The target was a SnoaL-like domain protein from Streptomyces.

Target sequence: MDTEAADIKAIEQVVATVEATQRAKDAEGFLALFHPDALWTTGHGKVLTGFDAIAEFTRAVLPAAQWDGDVTYRVVHTQFLRPDVAAVKVRQVYHSAQGDSEGAPLYVMTRRDDGAWLLHVCQNTPVHTG

Starting minibinder sequence: GKEEILREIEELLAEPELTREQVLRLIELLFEYARHIDPDDEEYRRVARQVERRLIRYMNENPDADLEVYQHYGEVSKRNPGAPRPRFFFFFFA

Predicted starting complex, target first:
Amino acid sequence: MDTEAADIKAIEQVVATVEATQRAKDAEGFLALFHPDALWTTGHGKVLTGFDAIAEFTRAVLPAAQWDGDVTYRVVHTQFLRPDVAAVKVRQVYHSAQGDSEGAPLYVMTRRDDGAWLLHVCQNTPVHTG
Amino acid sequence: GKEEILREIEELLAEPELTREQVLRLIELLFEYARHIDPDDEEYRRVARQVERRLIRYMNENPDADLEVYQHYGEVSKRNPGAPRPRFFFFFFA
């Protein structure tokens, strides 16, 4: 497996872990994916700057969240801006009895020297129907 | 009934400023309204969007109080298992 193929697989594994930790409401597992200097803007426009802000928000919100559906994440496209920096387009769908809701997050991910890929910037974008 | 609940929601949405107690009440009223209306009804969806926008505005204006809004919304949602599950939380995740 060449270096790019290994990196694509690692990136897809991080996105799969986002899915799994959010389904499980696993705040610590989700937070472990973030770069210490990460930035996150939620689908409702809340701006979270740095790991401490992201952690405070996640620990308050994720365990309290209620849903009866299922959320899925799929990598749509990966573009390497540098060998260790990727822009990752994701399709996010919440499947429920009342129908589906869709998001289109962009992740900017960075690779550490040990090969691990981290969420450095997360920008969620809800898909509107009106 | 449904009409009285909607009237209370509309009165709160018309306030230029909401107190903490009014914001928490608005959340409770939304879930109570959901008990009286089909969640696929466009009227419900319109009202829910209005309430959610007002909650987001309150949180942006009161950043020290915003976590309580998320937690209360989750708590009320948990107490109302038959109500439509809110999209409010879905788009707060990465």
């Amino acid at each position: 497996m060449d270096t790019e193929a290994a990196d694509i697989k690692a990136i897809e594994q991080v996105v799969a872990t986002v899915e799994a930790t959010q389904r499980a409401k696993d705040a610590e597992g989700f937070l472990a994916l973030f770069h210490p200097d990460a930035l996150w803007t939620t689908g409702h426009g809340k701006v979270l700057t740095g790991f401490d802000a992201i952690a405070e928000f996640t620990r308050a919100v994720l365990p309290a969240a209620q849903w009866d559906g299922d959320v899925t994440y799929r990598v749509v496209h990966t573009q390497f801006l540098r060998p260790d920096v990727a822009a990752v387009k994701v399709r996010q769908v919440y499947h429920s009895a009342q129908g589906d809701s869709e998001g289109a997050p962009l992740y900017v991910m960075t690779r550490r020297d040990d090969g691990a890929w981290l969420l450095h910037v997360c920008q969620n974008t809800p898909v509107h129907t009106g | 009934g449904k009409e009285e609940i909607l009237r209370e929601i509309e009165e709160l949405l018309a306030e230029p400023e909401l107190t903490r107690e009014q914001v928490l009440r608005l959340i409770e009223l939304l879930f109570e309204y959901a008990r009286h209306i089909d969640p696929d009804d466009e009227e419900y969806r319109r009202v829910a969007r209005q309430v959610e926008r007002r909650l987001i505005r309150y949180m942006n204006e009161n950043p020290d109080a915003d976590l309580e809004v998320y937690q209360h919304y989750g708590e009320v949602s948990k107490r109302n298992p038959g109500a439509p599950r809110p999209r409010f939380f879905f788009f707060f995740f990465a």

Every structure and binding outcome that follows was predicted by computer, and none was measured.

For this binder, Gly74Arg was predicted to be binding-neutral. Gly74, in helix 4, had only grazed the target's Ala64 and Gln66, whereas arginine rested against Ala64. The binder also repositioned, gaining contacts around target Gly45 and Lys46 and giving up others with Phe57, Gln66 and Asp68. These gains and losses may have cancelled. The starting sequence remained the template, the best design so far, on which each new mutation was made and against which it was judged.

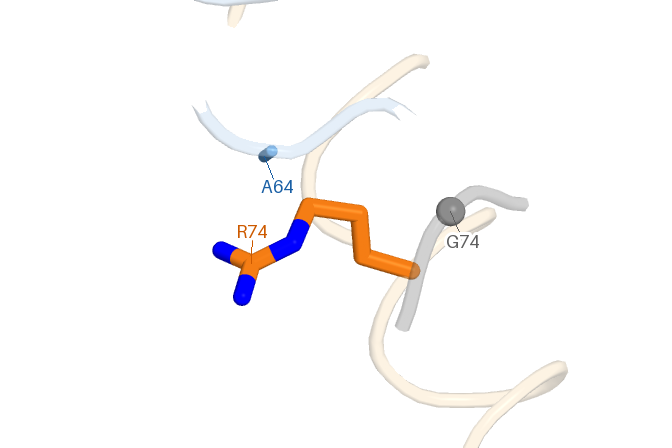
Gly74Arg beside target Ala64, with the old residue in gray, the new one in orange and the target in blue. These views use one predicted model apiece and draw its polar contacts as dashes; some don't hold up in repeat predictions, and the text doesn't count them.

The Asp66Glu design was assessed next, and its predicted binding was weaker than the template's. Asp66, in helix 4, formed a salt bridge with the target's Lys46. Glutamate kept that bridge and also lay against the lysine, but the binder's Lys78 lost target Gln66 and its Ala94 lost target Cys122. With the charge unchanged, the extra methylene may have altered how the helix sat. Aspartate was retained.

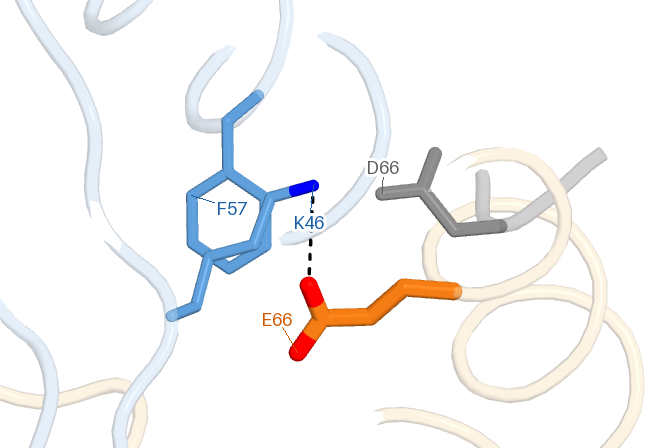
Asp66Glu with target Lys46 and Phe57.

Phe89Tyr left the modelled complex about as stable as before. Phe89, in helix 5, had nestled against the target's Val61 and Ala65, while tyrosine met Gln66 and Trp67 instead, and the binder's Phe91 and Phe93 adjusted their contacts. Tyrosine keeps the aromatic ring and adds a hydroxyl, so it plausibly supplied a similar flat surface to a neighbouring patch. The template was unchanged.

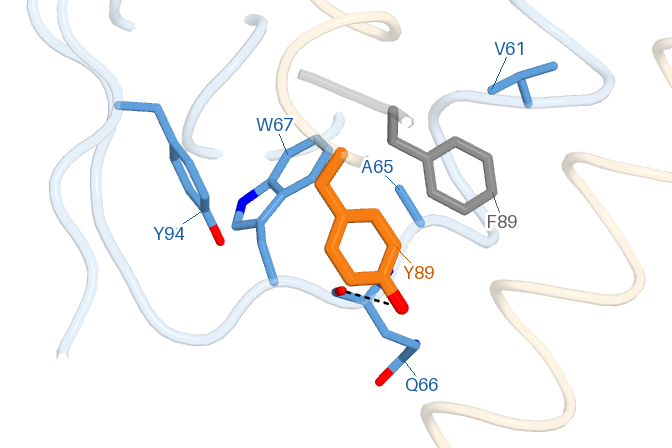
Phe89Tyr among target Val61, Ala65, Gln66, Trp67 and Tyr94.

What Phe91Leu did to predicted binding was essentially nothing. In helix 5, the ring of Phe91 had covered the target's Ser101, Glu102, Gly103 and Pro126. Leucine kept Pro126 and otherwise turned to Gly43 and His44. Both residues made the same backbone-to-backbone hydrogen bond with target Gly43, suggesting that this position needed its main chain and some hydrophobic bulk more than a ring. The mutation was not carried forward.

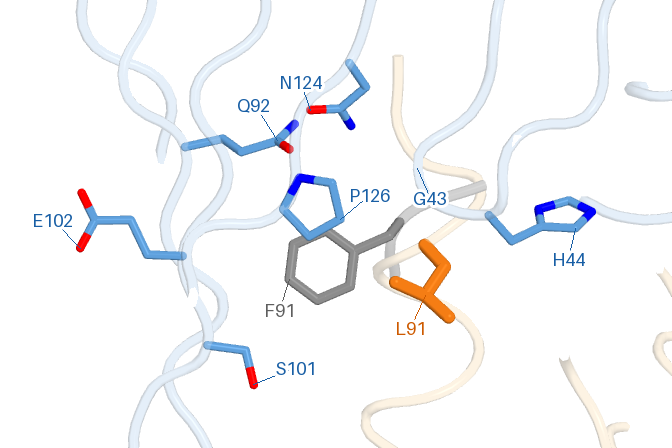
Phe91Leu with target Gly43, His44, Ser101, Glu102 and Pro126 among the surrounding residues.

For this binder, Arg53Glu was predicted to help binding. Neither residue at this helix 3 position made lasting contact with the target. Elsewhere, the binder's Asp66 settled against target Lys46, Phe88 against His44, and Phe89 against Gln66. Reversing a charge can alter a helix's internal interactions or its long-range attraction to a partner, but the contacts did not reveal the cause. This design became the template.

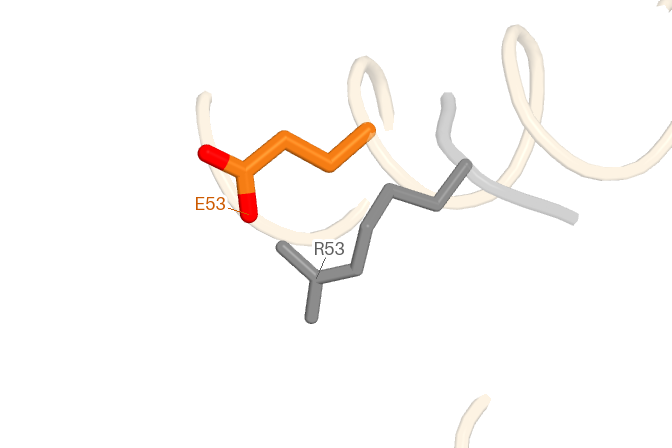
Arg53Glu, with no target residue near enough to be drawn.

With Ile56Met, the computed binding was weaker than that of the new template. Ile56, in helix 3, had leaned on the target's His44, and methionine did not maintain any target contact. The binder's Phe88 also lost both its packing and its backbone hydrogen bond with His44, a loss that a new bond from binder Pro63 to target Lys46 evidently did not offset. Branched isoleucine probably supported this region better than flexible methionine, and it stayed.

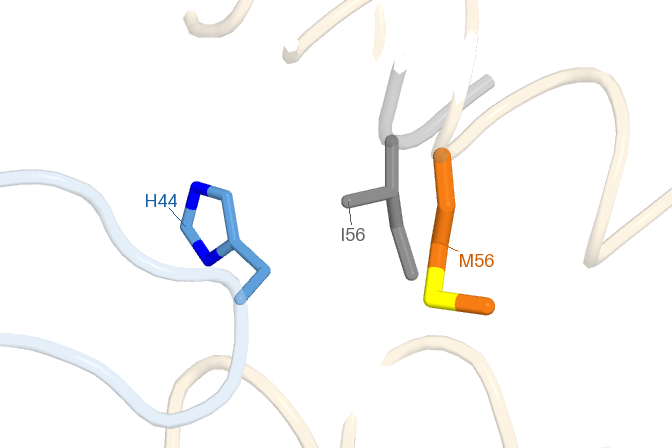
Ile56Met next to target His44.

Pro39Ile left the predicted stability of the complex unchanged. Pro39, in a binder loop, had made a backbone hydrogen bond to the target's Gln98, whereas isoleucine formed no persistent contact. That bond apparently contributed little, as is common where water can take the place of a partner. The template kept its proline.

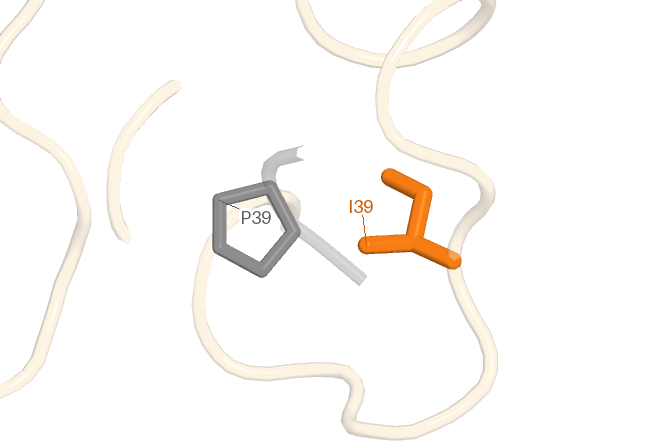
Pro39Ile, with the old binder laid onto the new pose and no target residue close enough to show.

The effect of Phe89Lys was to reduce predicted binding sharply. In this template, Phe89 lay against the target's Ala65 and Gln66. Lysine left that patch and merely brushed Ser101, while the binder's Phe88 came away from target His44 and Phe90 from Val93 and Tyr94. Since tyrosine had been tolerated here, the likely problem was exchanging a flat ring for a flexible, charged chain that favours water. The design was set aside.

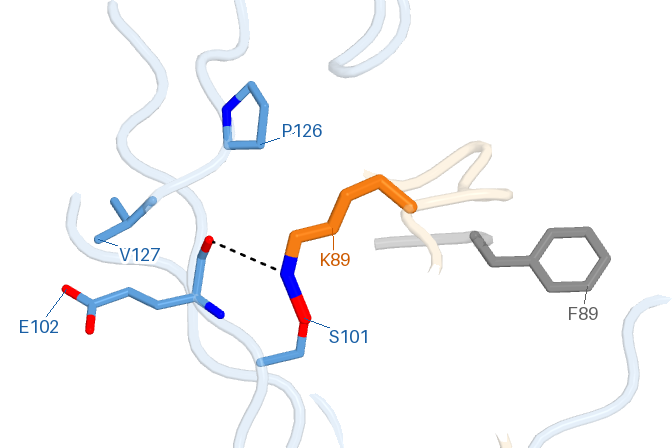
Phe89Lys, with the old binder laid onto the new pose, near target Ser101, Glu102, Pro126 and Val127.

For this binder, Asp66Gln was predicted to hinder binding severely. The salt bridge and packing with the target's Lys46 gave way to a neutral hydrogen bond. Further along helix 4, Leu67 lost target Phe57, Tyr70 lost His44, and Gln71 lost its hydrogen bond to the backbone of Ala60. Glutamate had added length, and glutamine both added length and removed the charge. Together they suggested that a short acidic side chain anchored this helix best, and Asp66 remained.

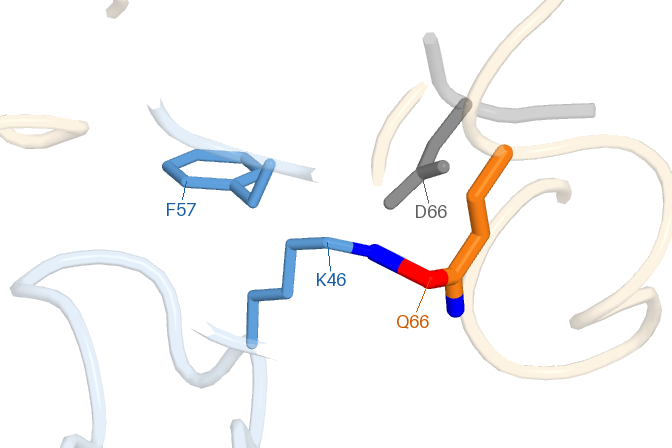
Asp66Gln with target Lys46 and Phe57.

When the Phe93Ser design was assessed, its modelled binding was far weaker than the template's. Phe93, in the binder's C-terminal loop, had fitted among the target's Gln22, Leu62, Ala65 and Trp67. Serine preserved the backbone hydrogen bond to target Asn124 and added a hydrogen bond to Tyr73, but all the ring's packing vanished, and binder Phe88 and Phe89 lost contacts too. One polar bond was probably poor compensation for vacating a largely hydrophobic pocket. Phenylalanine was kept.

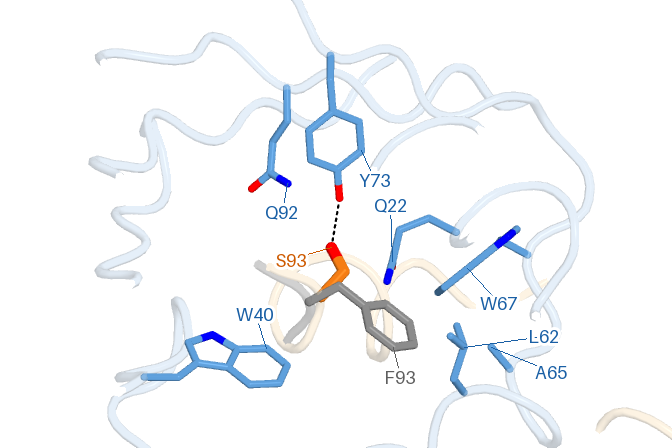
Phe93Ser amid target Gln22, Trp40, Leu62, Ala65, Trp67, Tyr73 and Gln92.

Phe90Gln made no appreciable difference to the computed stability of the complex. Phe90, in helix 5, had spread across the target's Val71, Gln92, Val93, Tyr94, Ser101 and Glu102. Glutamine held on to Tyr94 and hydrogen-bonded to Ser101. This partly polar strand surface seemed to accept a hydrogen bond in exchange for packing, so a broad footprint did not make the ring indispensable. The template stayed as it was.

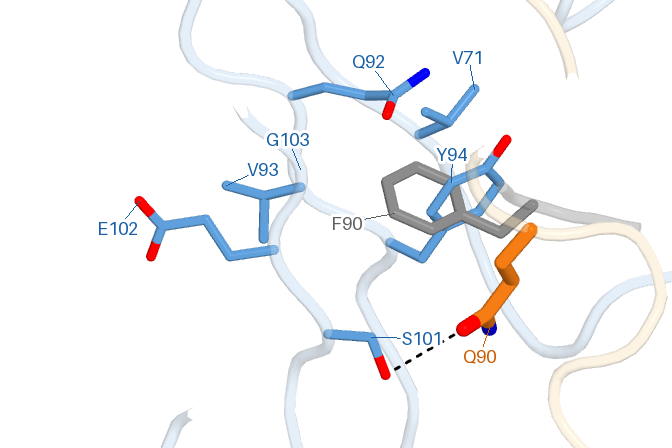
Phe90Gln against target Val71, Gln92, Val93, Tyr94, Ser101, Glu102 and Gly103.

What Arg87Ser did to predicted binding was reduce it greatly. Arg87, in helix 5, had only skimmed the target's Tyr94, Asp100 and Ser101, whereas serine sat against Tyr94 and hydrogen-bonded to Ser101. Farther away, however, the binder's Gln71 lost its bond to target Ala60, Phe89 lost Gln66, and Phe92 lost Val61. The local contacts did not explain the drop, although arginine may have offered attraction to Asp100 or support for the helix. It was retained.

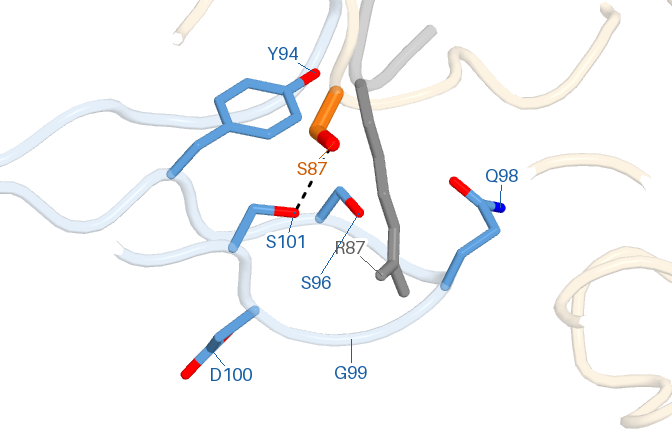
Arg87Ser near target Tyr94, Ser96, Gln98, Gly99, Asp100 and Ser101.

For this binder, Asp40Glu was expected to be binding-neutral. Asp40, in a loop, had been in marginal contact with the target's Ala97 and Gln98, and glutamate just reached Ala97. The binder's Arg85 gained a backbone hydrogen bond to target Asp68, without evident benefit. Unlike Asp66, this aspartate had no salt bridge to the target, which may be why lengthening it was tolerated. The mutation was not adopted.

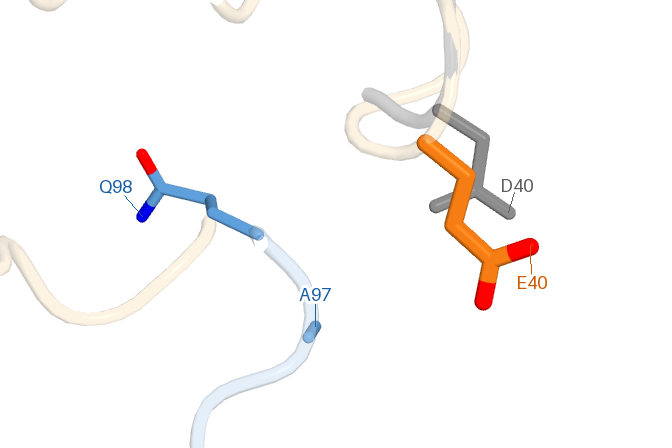
Asp40Glu beside target Ala97 and Gln98.

The Arg85Lys design had stronger predicted binding than the template. In the loop leading into helix 5, Arg85 had rested on the target's Asp68 alone. Lysine lay along Gln66, Trp67 and Asp68, and the binder's Phe89 regained target Val61. Lysine keeps the positive charge but lacks the broad guanidinium group, so it may have fitted this target loop more closely. This design became the template, carrying Glu53 and Lys85.

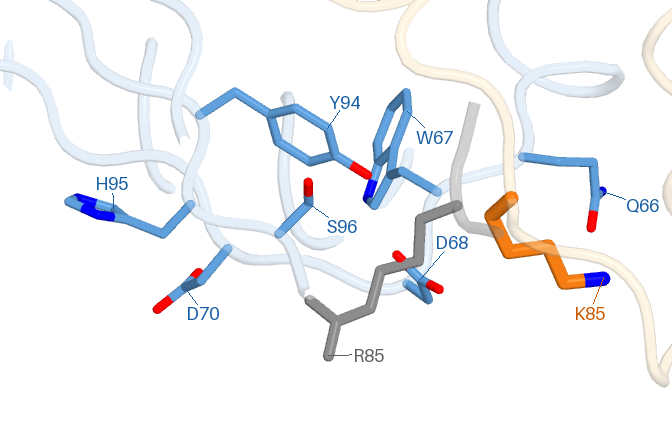
Arg85Lys with target Gln66, Trp67 and Asp68 among the nearby residues.

Phe92Ala was predicted to stabilize the complex. Phe92, in helix 5, had pressed against the target's Phe57, Val61 and Leu62, whereas alanine made only glancing contact with Trp40, Thr42, His44, Phe57 and Val61. Meanwhile, the binder's Phe93 gained target Val61 and Leu67 gained Glu56, though Phe89 lost Gln66. The large ring may have crowded this spot, so that removing it let its neighbours settle. Ala92 joined Glu53 and Lys85 in the template.

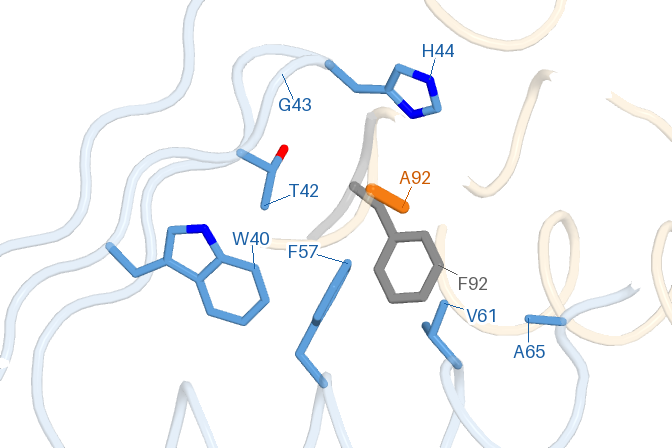
Phe92Ala among target Trp40, Thr42, Gly43, His44, Phe57, Val61 and Ala65.

The effect of Phe89Leu was to reduce modelled binding. Phe89 by now lay against the target's Val61, Ala64, Ala65 and Trp67, and leucine only skirted the last three. The binder's Phe90 also lost target Glu102, and Ala94 lost Tyr107, despite new loop contacts elsewhere. With tyrosine tolerated and both lysine and leucine unfavourable, this position appeared to need an aromatic ring rather than hydrophobicity alone. Phe89 was kept.

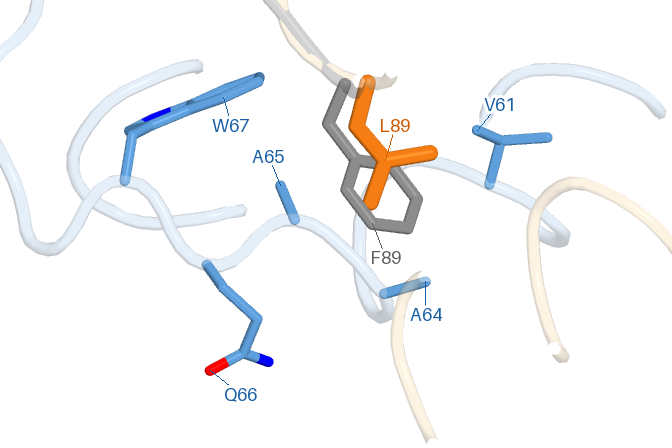
Phe89Leu with target Val61, Ala64, Ala65, Gln66 and Trp67.

For this binder, Gln50Leu was predicted to be binding-neutral. Neither the polar glutamine nor the hydrophobic leucine at this helix 3 position engaged the target consistently, so the added nonpolar surface presumably had nothing on the target to cover. The template was unchanged.

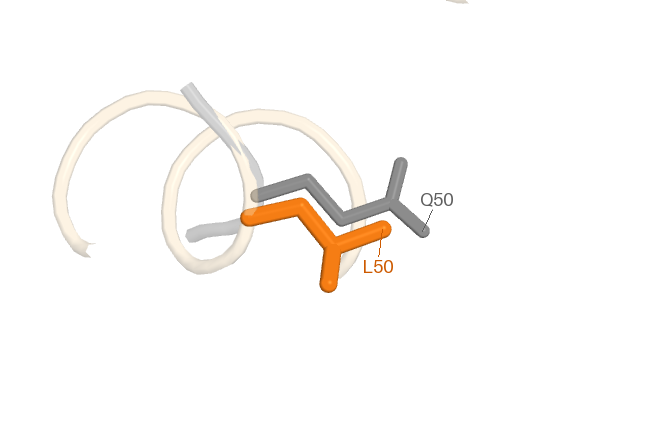
Gln50Leu, with no target residue within drawing distance.

The best design overall combined Arg53Glu, Arg85Lys and Phe92Ala. Its predicted binding was far better than that of the starting sequence, and its interface was modelled with confidence.

Final sequence: GKEEILREIEELLAEPELTREQVLRLIELLFEYARHIDPDDEEYRRVARQVEERLIRYMNENPDADLEVYQHYGEVSKRNPGAPKPRFFFFAFA

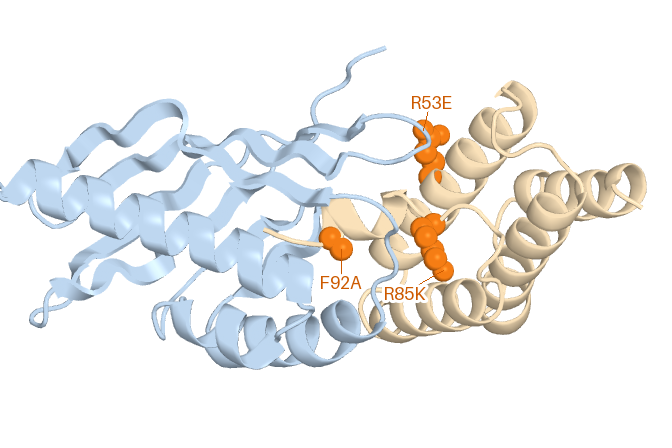
The whole final complex, with the target in pale blue, the binder in pale orange and the side chains that differ from the start as orange spheres.

Taken together, the predictions favored a binder whose C-terminal segment carried much of the interface. They called for an aromatic ring at binder position 89, against target Val61, Ala64, Ala65 and Trp67, and phenylalanine at 93, among target Gln22, Val61, Leu62, Ala65 and Trp67. Between these, alanine did better than phenylalanine at 92. Binder positions 90 and 91 were more forgiving, accepting glutamine and leucine respectively. Backbone hydrogen bonds also held the segment in the final model, from binder Phe88 and Phe91 to the target's Gly43–His44 loop, from Phe93 to target Asn124, and from Ala94 to target Gln92.

Around that core, the predictions favored aspartate at binder position 66 to pair with target Lys46, isoleucine at 56 against target His44, and lysine at 85 along target Gln66 to Asp68. They also preferred arginine at 87 and glutamate at 53, for reasons the contacts left unclear. The binder's Leu67, Tyr70 and Gln71 lay along the target helix bearing Phe57, Ala60 and Val61, but were never varied. The changes to avoid, by these predictions, were removing the ring at 89 or 93, lengthening or neutralizing the acid at 66, and placing methionine at 56 or serine at 87.